# Side-chain swaps in a minibinder against a DUF982 protein

The target was a DUF982 domain-containing protein from the Rhizobium/Agrobacterium group.

Target sequence: MKRDTLRLFPAVTLVMEGAGEYRRIDSVQSATKTLLEHWPIEDGEEYLSAIKVCLDAMMGTVHPSAAREALIKAAAEAGVSVMQ

Starting binder: SPERVIKIFAKLIDFLKKLGFTPAETVNFIDTMLPLALAFIKEDPKYQIVYDWLEQAKKEVKAE

Predicted complex (target, then binder):
């Protein structure tokens, strides 16, 4: 069984500001870290919801795919481009 | 930065209250979920102030 603390999902590639770089995110842990440490805004309904959903997924109360979808919504709110 | 994380956590706690979380549910979130988030960010001594802040925030919610 894979390590559940990472909670993997199909990768999402974000176009992150500041470094002009692409960030590939495929786990609940990396999504949480990105939202808390690398996000261009510090507020927003979708942003705060995404953090909560990611924490729920870390605890196993929601599926990791929910965190992926929440991250995409937070990216749209913040003006962060999502590559697919 | 620890200060940024505190600001975000404060907003997240307010967000939970807007969603209808009871004081007990909010305390549980502070006590279990937020330390988990910190553990996945960085185990760095300068983040100790966030853990200290969380303990105080928990006490304030209990007093509400």
């Amino acid at each position: 069984m894979k390590r559940d603390t990472l909670r993997l999902f199909p990768a999402v590639t974000l176009v992150m500001e500041g470094a002009g770089e692409y960030r590939r995110i495929d786990s609940v842990q990396s999504a949480t870290k990105t939202l808390l440490e690398h996000w261009p805004i510090e507020d927003g309904e979708e942003y705060l919801s995404a953090i909560k959903v990611c924490l729920d997924a870390m605890m196993g109360t929601v599926h990791p795919s929910a965190a992926r979808e929440a991250l995409i919504k937070a990216a749209a709110e913040a003006g962060v481009s999502v590559m697919q | 930065s620890p200060e940024r994380v505190i600001k975000i956590f404060a907003k997240l706690i307010d967000f939970l209250k807007k969603l209808g979380f009871t004081p007990a549910e909010t305390v549980n979130f502070i006590d279990t979920m937020l330390p988990l988030a910190l553990a996945f960010i960085k185990e760095d001594p300068k983040y100790q102030i966030v853990y200290d802040w969380l303990e105080q925030a928990k006490k304030e919610v209990k007093a509400e």

All structures and binding outcomes here were predicted by computer, and none was measured at the bench.

## Round 1: I41→L

Binder I41, on helix 2, lay against target L36 and E37. Predicted affinity held level with leucine, so the starting binder remained the template, the design on which the next swaps were made. Leucine reached the same two residues, suggesting that either aliphatic shape suited the spot.

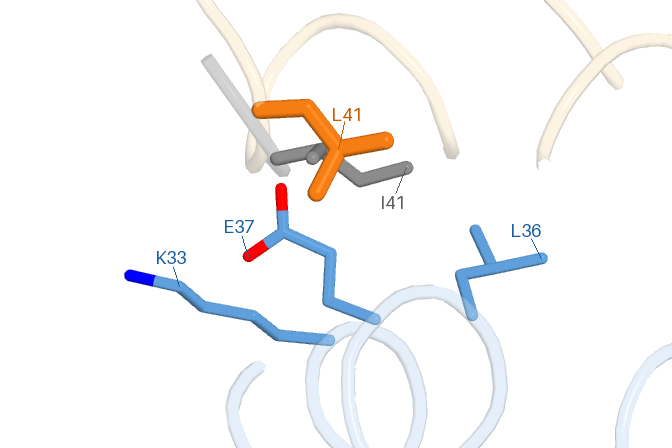
I41→L beside target K33, L36 and E37, with the old side chain gray, the new one orange and target residues blue. In every panel, a dashed line is a polar contact in that particular model; the text counts only contacts that most of the models share.

## Round 2: F9→Q + L36→F

In the binder, F9 on helix 1 touched target L36, while L36 on helix 2 rested on target M58 and M59. The pair brought a large predicted loss. No reliable pose emerged, so contacts could not explain it. Either a polar amide at a hydrophobic contact or a bulky ring beside the methionines could have been responsible.

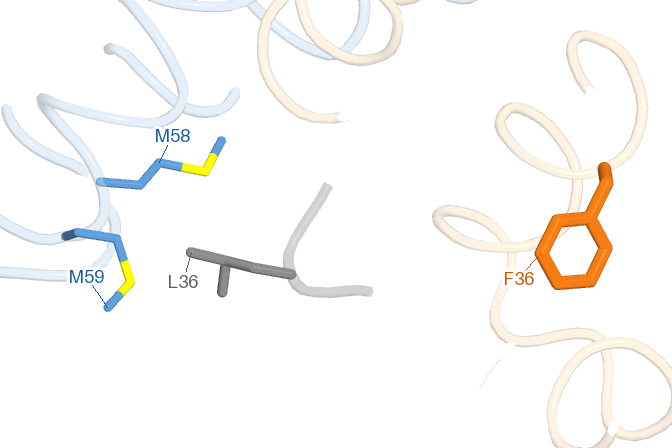
L36→F, overlaid on the template's pose, near target M58 and M59.

## Round 3: L16→K + L36→F

Binder L16 on helix 1 leaned on target K52, and its swap was paired with the same change beside target M58 and M59. Predicted affinity fell sharply. The binder shifted, K16 found no stable partner, and F36 met target L55 and M58. Binder K11 also came away from target D43 and L48. Repulsion between the new lysine and target K52 was plausible, but neither swap was tested alone.

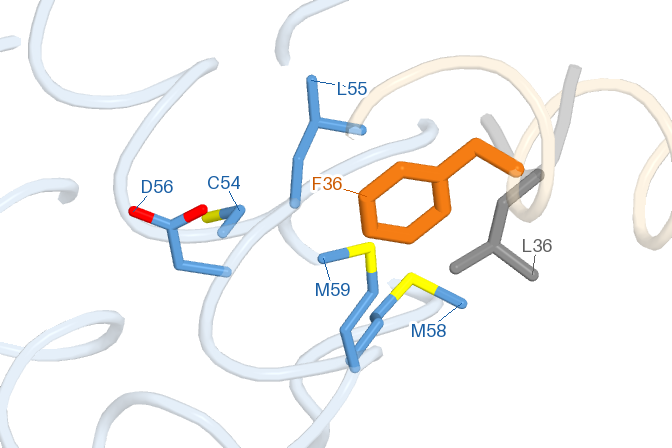
L36→F among target L55, D56, M58 and M59.

## Round 4: I8→V + F29→Y

Binder I8 on helix 1 contacted target Y47, and F29 on helix 2 contacted target L55. This variant was a better predicted binder and became the template.

V8 touched target L36 as well as Y47. Y29 lay along target K52 and hydrogen-bonded to its backbone and to target D56. Binder R4 added hydrogen bonds to the backbone of target L35 and L36, although binder L12 and A37 each lost a contact. The tyrosine hydroxyl may have anchored helix 2, and the smaller valine may have let helix 1 settle, but their contributions could not be separated.

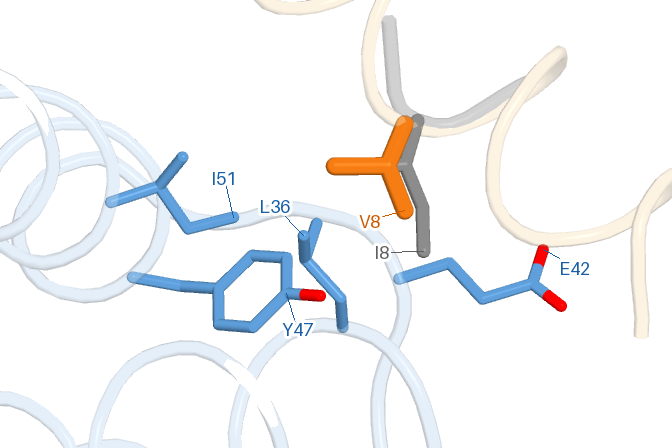
I8→V near target L36, E42, Y47 and I51.

## Round 5: K7→R + F40→M

Binder K7 on helix 1 only grazed target E42, and F40 on helix 2 sat against target Q29 and M58. The swaps gave neither a predicted gain nor a loss and were not kept. R7 formed a salt bridge with E42 and M40 added target T32, while binder F9 and I41 both left target L36. These changes may have cancelled out.

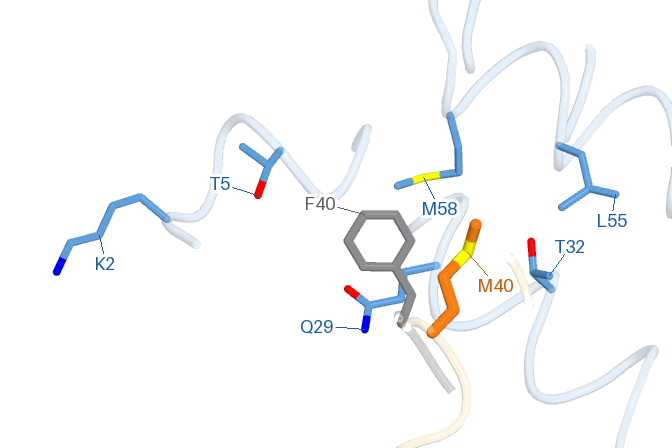
F40→M with target residues including Q29, T32 and M58.

## Round 6: L36→V + K46→A

Binder L36 touched target M58 and M59, whereas K46 on helix 3 had no lasting contact with the target. Predicted affinity was about the same, and the template stood. V36 retained only M58, and A46 stayed clear of the interface. A smaller aliphatic side chain appeared adequate at position 36.

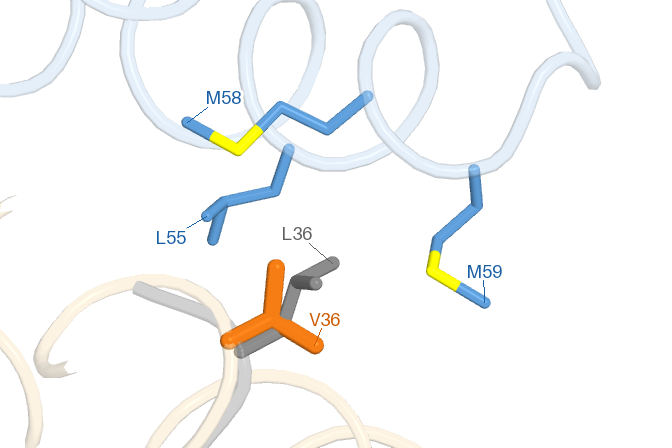
L36→V beside target L55, M58 and M59.

## Round 7: L12→W + Y47→H

Binder L12 on helix 1 brushed target L48, I51, K52 and L55, and binder Y47 on helix 3 hydrogen-bonded to target E37. The result was a comparable predicted binder, which was set aside. W12 settled against target I51 and L55, but H47 hardly reached E37, and binder R4 lost its salt bridge to target E42 along with some hydrogen bonding. Added hydrophobic contact may have offset the polar losses.

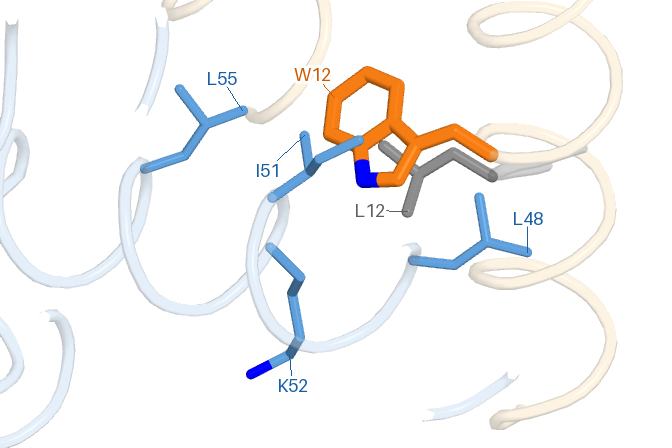
L12→W among target L48, I51, K52 and L55.

## Round 8: F15→S

The ring of binder F15, on helix 1, covered target L48 and S49. With serine there, predicted affinity fell. S15 only skimmed L48, and binder Y29 lost its hydrogen bonds to target K52 and D56. A small polar side chain probably left this stretch of target helix uncovered and loosened the neighbouring contacts.

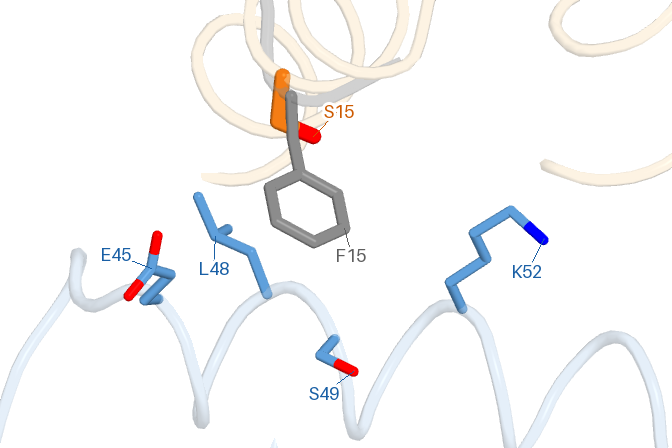
F15→S near target E45, L48, S49 and K52.

## Round 9: L12→V

Binder L12, still in only glancing contact with target L48, I51, K52 and L55, was swapped alone. Predicted affinity rose, and V12 joined V8 and Y29 in the template.

Valine rested on target I51. Binder Y29 traded its hydrogen bond to the backbone of target K52 for one to the side chain and gained contact with target D56 and M59, while binder M33 and L36 let go of M59. The compact side chain may have let the helices seat better. Size alone was an incomplete explanation, since tryptophan had been tolerated alongside Y47→H.

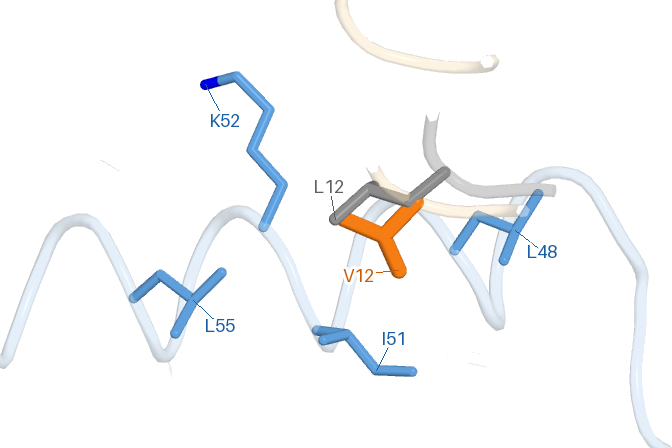
L12→V among target L48, I51, K52 and L55.

## Round 10: F40→W

In the new template, binder F40 lay against target K33, L36 and E37. Tryptophan made a poorer predicted binder. W40 held no consistent contact, and binder L36 parted from target T32. The larger indole probably did not fit where the phenyl ring had been.

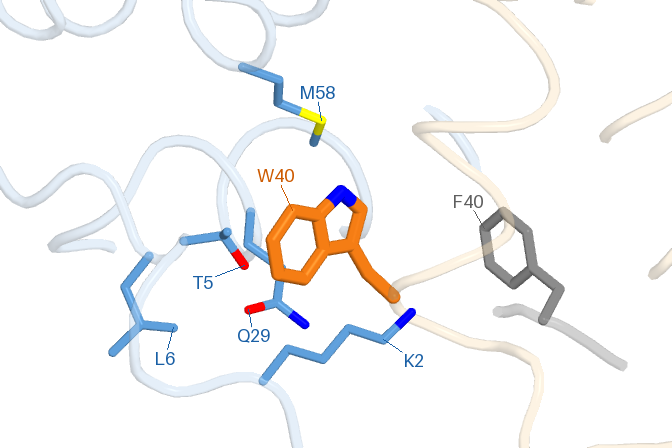
F40→W, with the template overlaid on the new pose, and target K2, T5, L6, Q29 and M58.

## Round 11: K7→M

Binder K7 now formed a salt bridge with target E42. Removing its charge left predicted affinity essentially unchanged, and lysine stayed. Methionine still lay against E42. The bridge seemed dispensable, perhaps because binder R4 also paired with that glutamate.

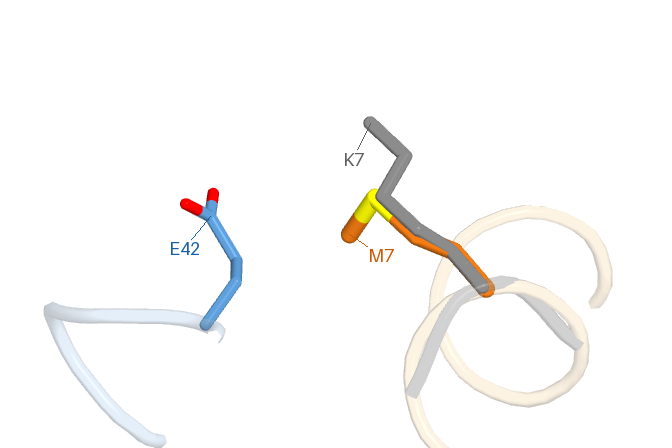
K7→M beside target E42.

## Round 12: L16→K + L19→Y

Binder L16 and L19, late in helix 1, both pressed on target K52. A large predicted loss followed. Neither new residue kept a stable contact, binder F15 lost target S49, and binder S1 lost its hydrogen bond to target E37.

The leucines had probably sheltered the hydrocarbon stem of K52, a role poorly suited to another positive charge. Both variants carrying L16→K fared badly, although each included a second swap that could have contributed.

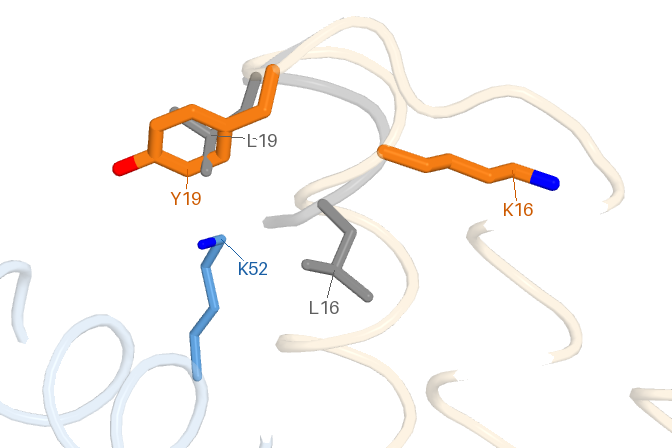
L16→K + L19→Y around target K52.

## Round 13: S1→H + F15→I

The backbone of binder S1, at the N-terminus, hydrogen-bonded to target E37, and F15 spanned target L48, S49 and K52. The variant was a far poorer predicted binder. H1 scarcely met E37, and I15 kept only L48. Binder R4 lost its salt bridge to target E42, and binder F21 left target K52. Together with round 8, this suggested that position 15 needed the reach of a ring, though the histidine may have shared the blame.

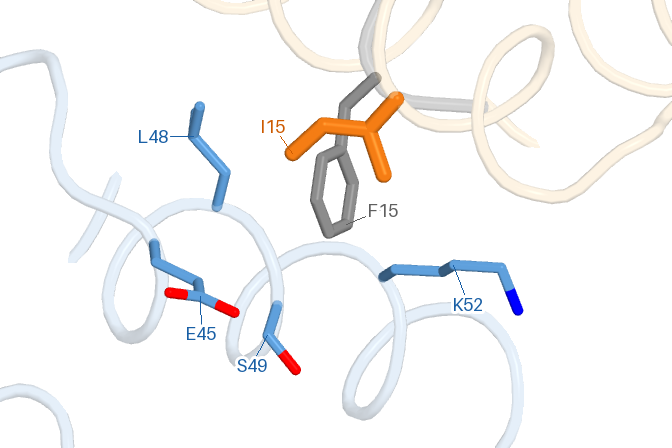
F15→I near target E45, L48, S49 and K52.

## Round 14: L36→P

Binder L36, within helix 2, now contacted target T32 and M58. Predicted affinity dropped with proline. P36 still touched M58 and also reached target L55, but binder Y29 lost target M59 and binder T32 lost M58. Proline lacks the backbone NH used in helical hydrogen bonding, so it may have distorted the helix carrying these residues.

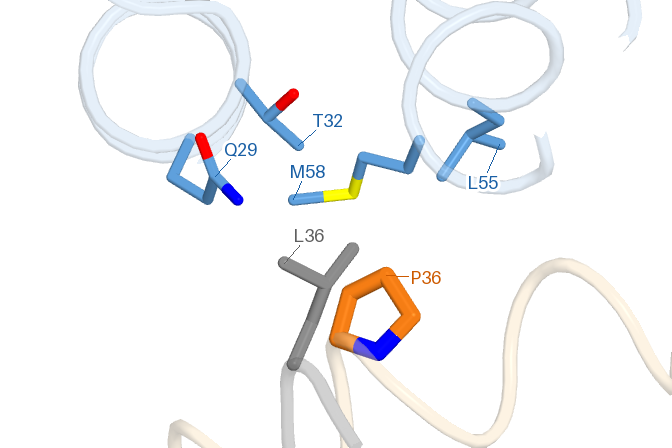
L36→P near target Q29, T32, L55 and M58.

## Round 15: F21→L

Binder F21, in the loop after helix 1, touched target K52. Leucine made no appreciable difference to predicted affinity and was not adopted. L21 had no persistent target contact, which suggested that the ring's contact with K52 contributed little.

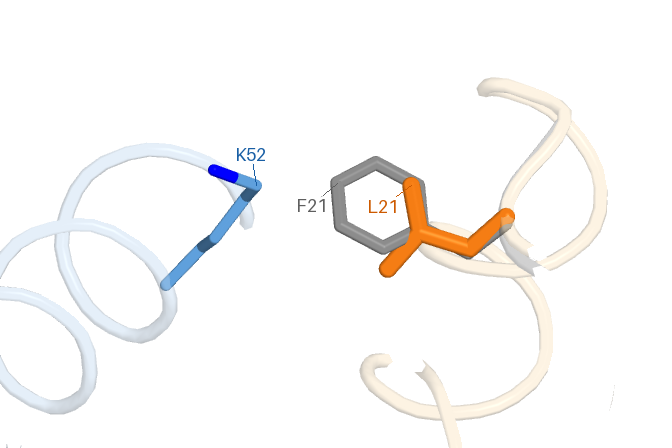
F21→L beside target K52.

## Round 16: K11→R

Binder K11 on helix 1 hydrogen-bonded to the backbone of target E42, formed a salt bridge with D43 and lay against D43 and L48. The arginine variant was an equivalent predicted binder, so the template kept lysine. R11 preserved the hydrogen bond and the packing but moved its salt bridge to E42. Either long cation appeared to suit this acidic loop.

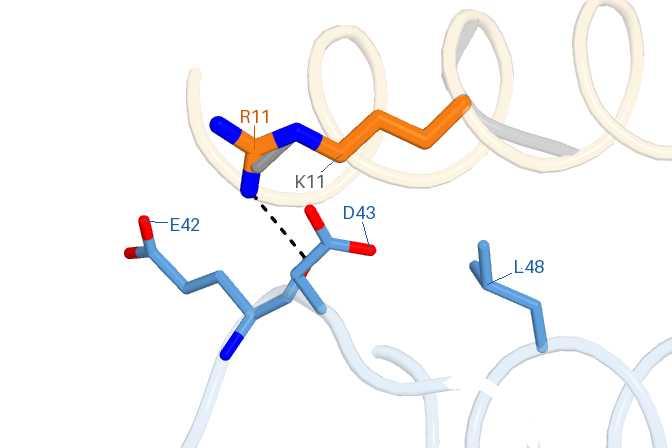
K11→R near target E42, D43 and L48.

## Round 17: F40→M + E55→Q

Binder F40 rested on target K33, L36 and E37, while E55 on helix 3 had no regular target partner. Predicted affinity stayed level, and neither swap was carried forward. M40 retained L36 and E37, and Q55 remained out of contact. Binder S1, R4 and Y47 lost interactions with target E37 at no evident net cost. As in round 5, flexible methionine seemed an acceptable substitute for the ring.

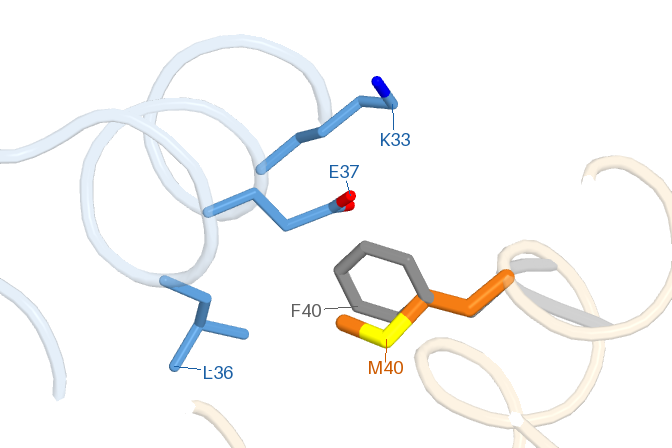
F40→M beside target K33, L36 and E37.

## Round 18: K18→R

Binder K18, near the end of helix 1, made no sustained contact with the target. The swap was neutral for predicted affinity and was left out. R18 just reached target E45 and L48, probably too lightly to matter, and binder R4 slipped off target E37.

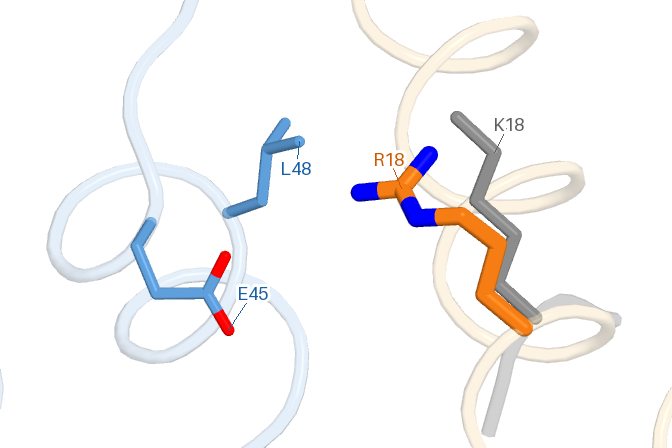
K18→R near target E45 and L48.

## The final design

The best design was the round 9 template, carrying I8→V + L12→V + F29→Y. It was a far better predicted binder than the start, and its interface was modelled with confidence.

Final sequence: SPERVIKVFAKVIDFLKKLGFTPAETVNYIDTMLPLALAFIKEDPKYQIVYDWLEQAKKEVKAE

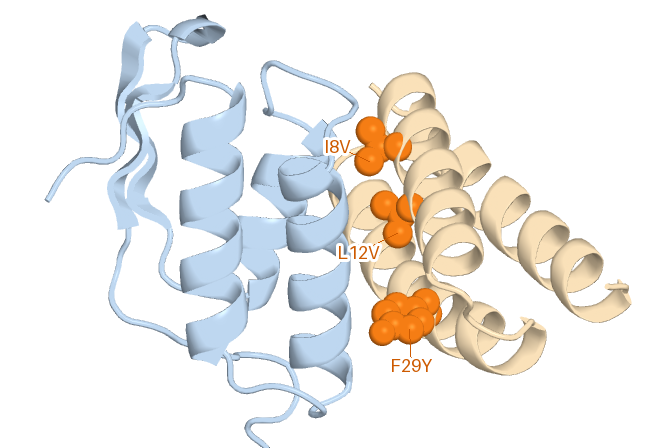
The final complex, with the target pale blue, the binder pale orange and the side chains of V8, V12 and Y29 as orange spheres.

## What the predictions favored

On binder helix 1, the predictions favored positive side chains facing the target's acidic loop. R4 hydrogen-bonded to the backbone of target L36, W39 and I41 and paired with E42, although it was never swapped. Position 11 accepted lysine or arginine, and the charge at 7 was optional. Compact valines at 8 and 12 met target L36, Y47 and I51, with only the benefit of V12 shown in isolation. Phenylalanine at 15 covered target L48 and S49, and leucines at 16 and 19 flanked target K52.

On binder helix 2, the favored design had tyrosine at 29, combining ring contact on target L55 and M59 with hydrogen bonds to target K52 and D56. Position 36 suited leucine or valine against target M58, and position 40 suited phenylalanine or methionine.

The predictions argued against serine at binder position 15, proline at 36 and tryptophan at 40. The largest predicted losses came from paired swaps, which made lysine at 16, phenylalanine at 36 and isoleucine at 15 suspect without clearing their partners: glutamine at 9, tyrosine at 19 and histidine at 1.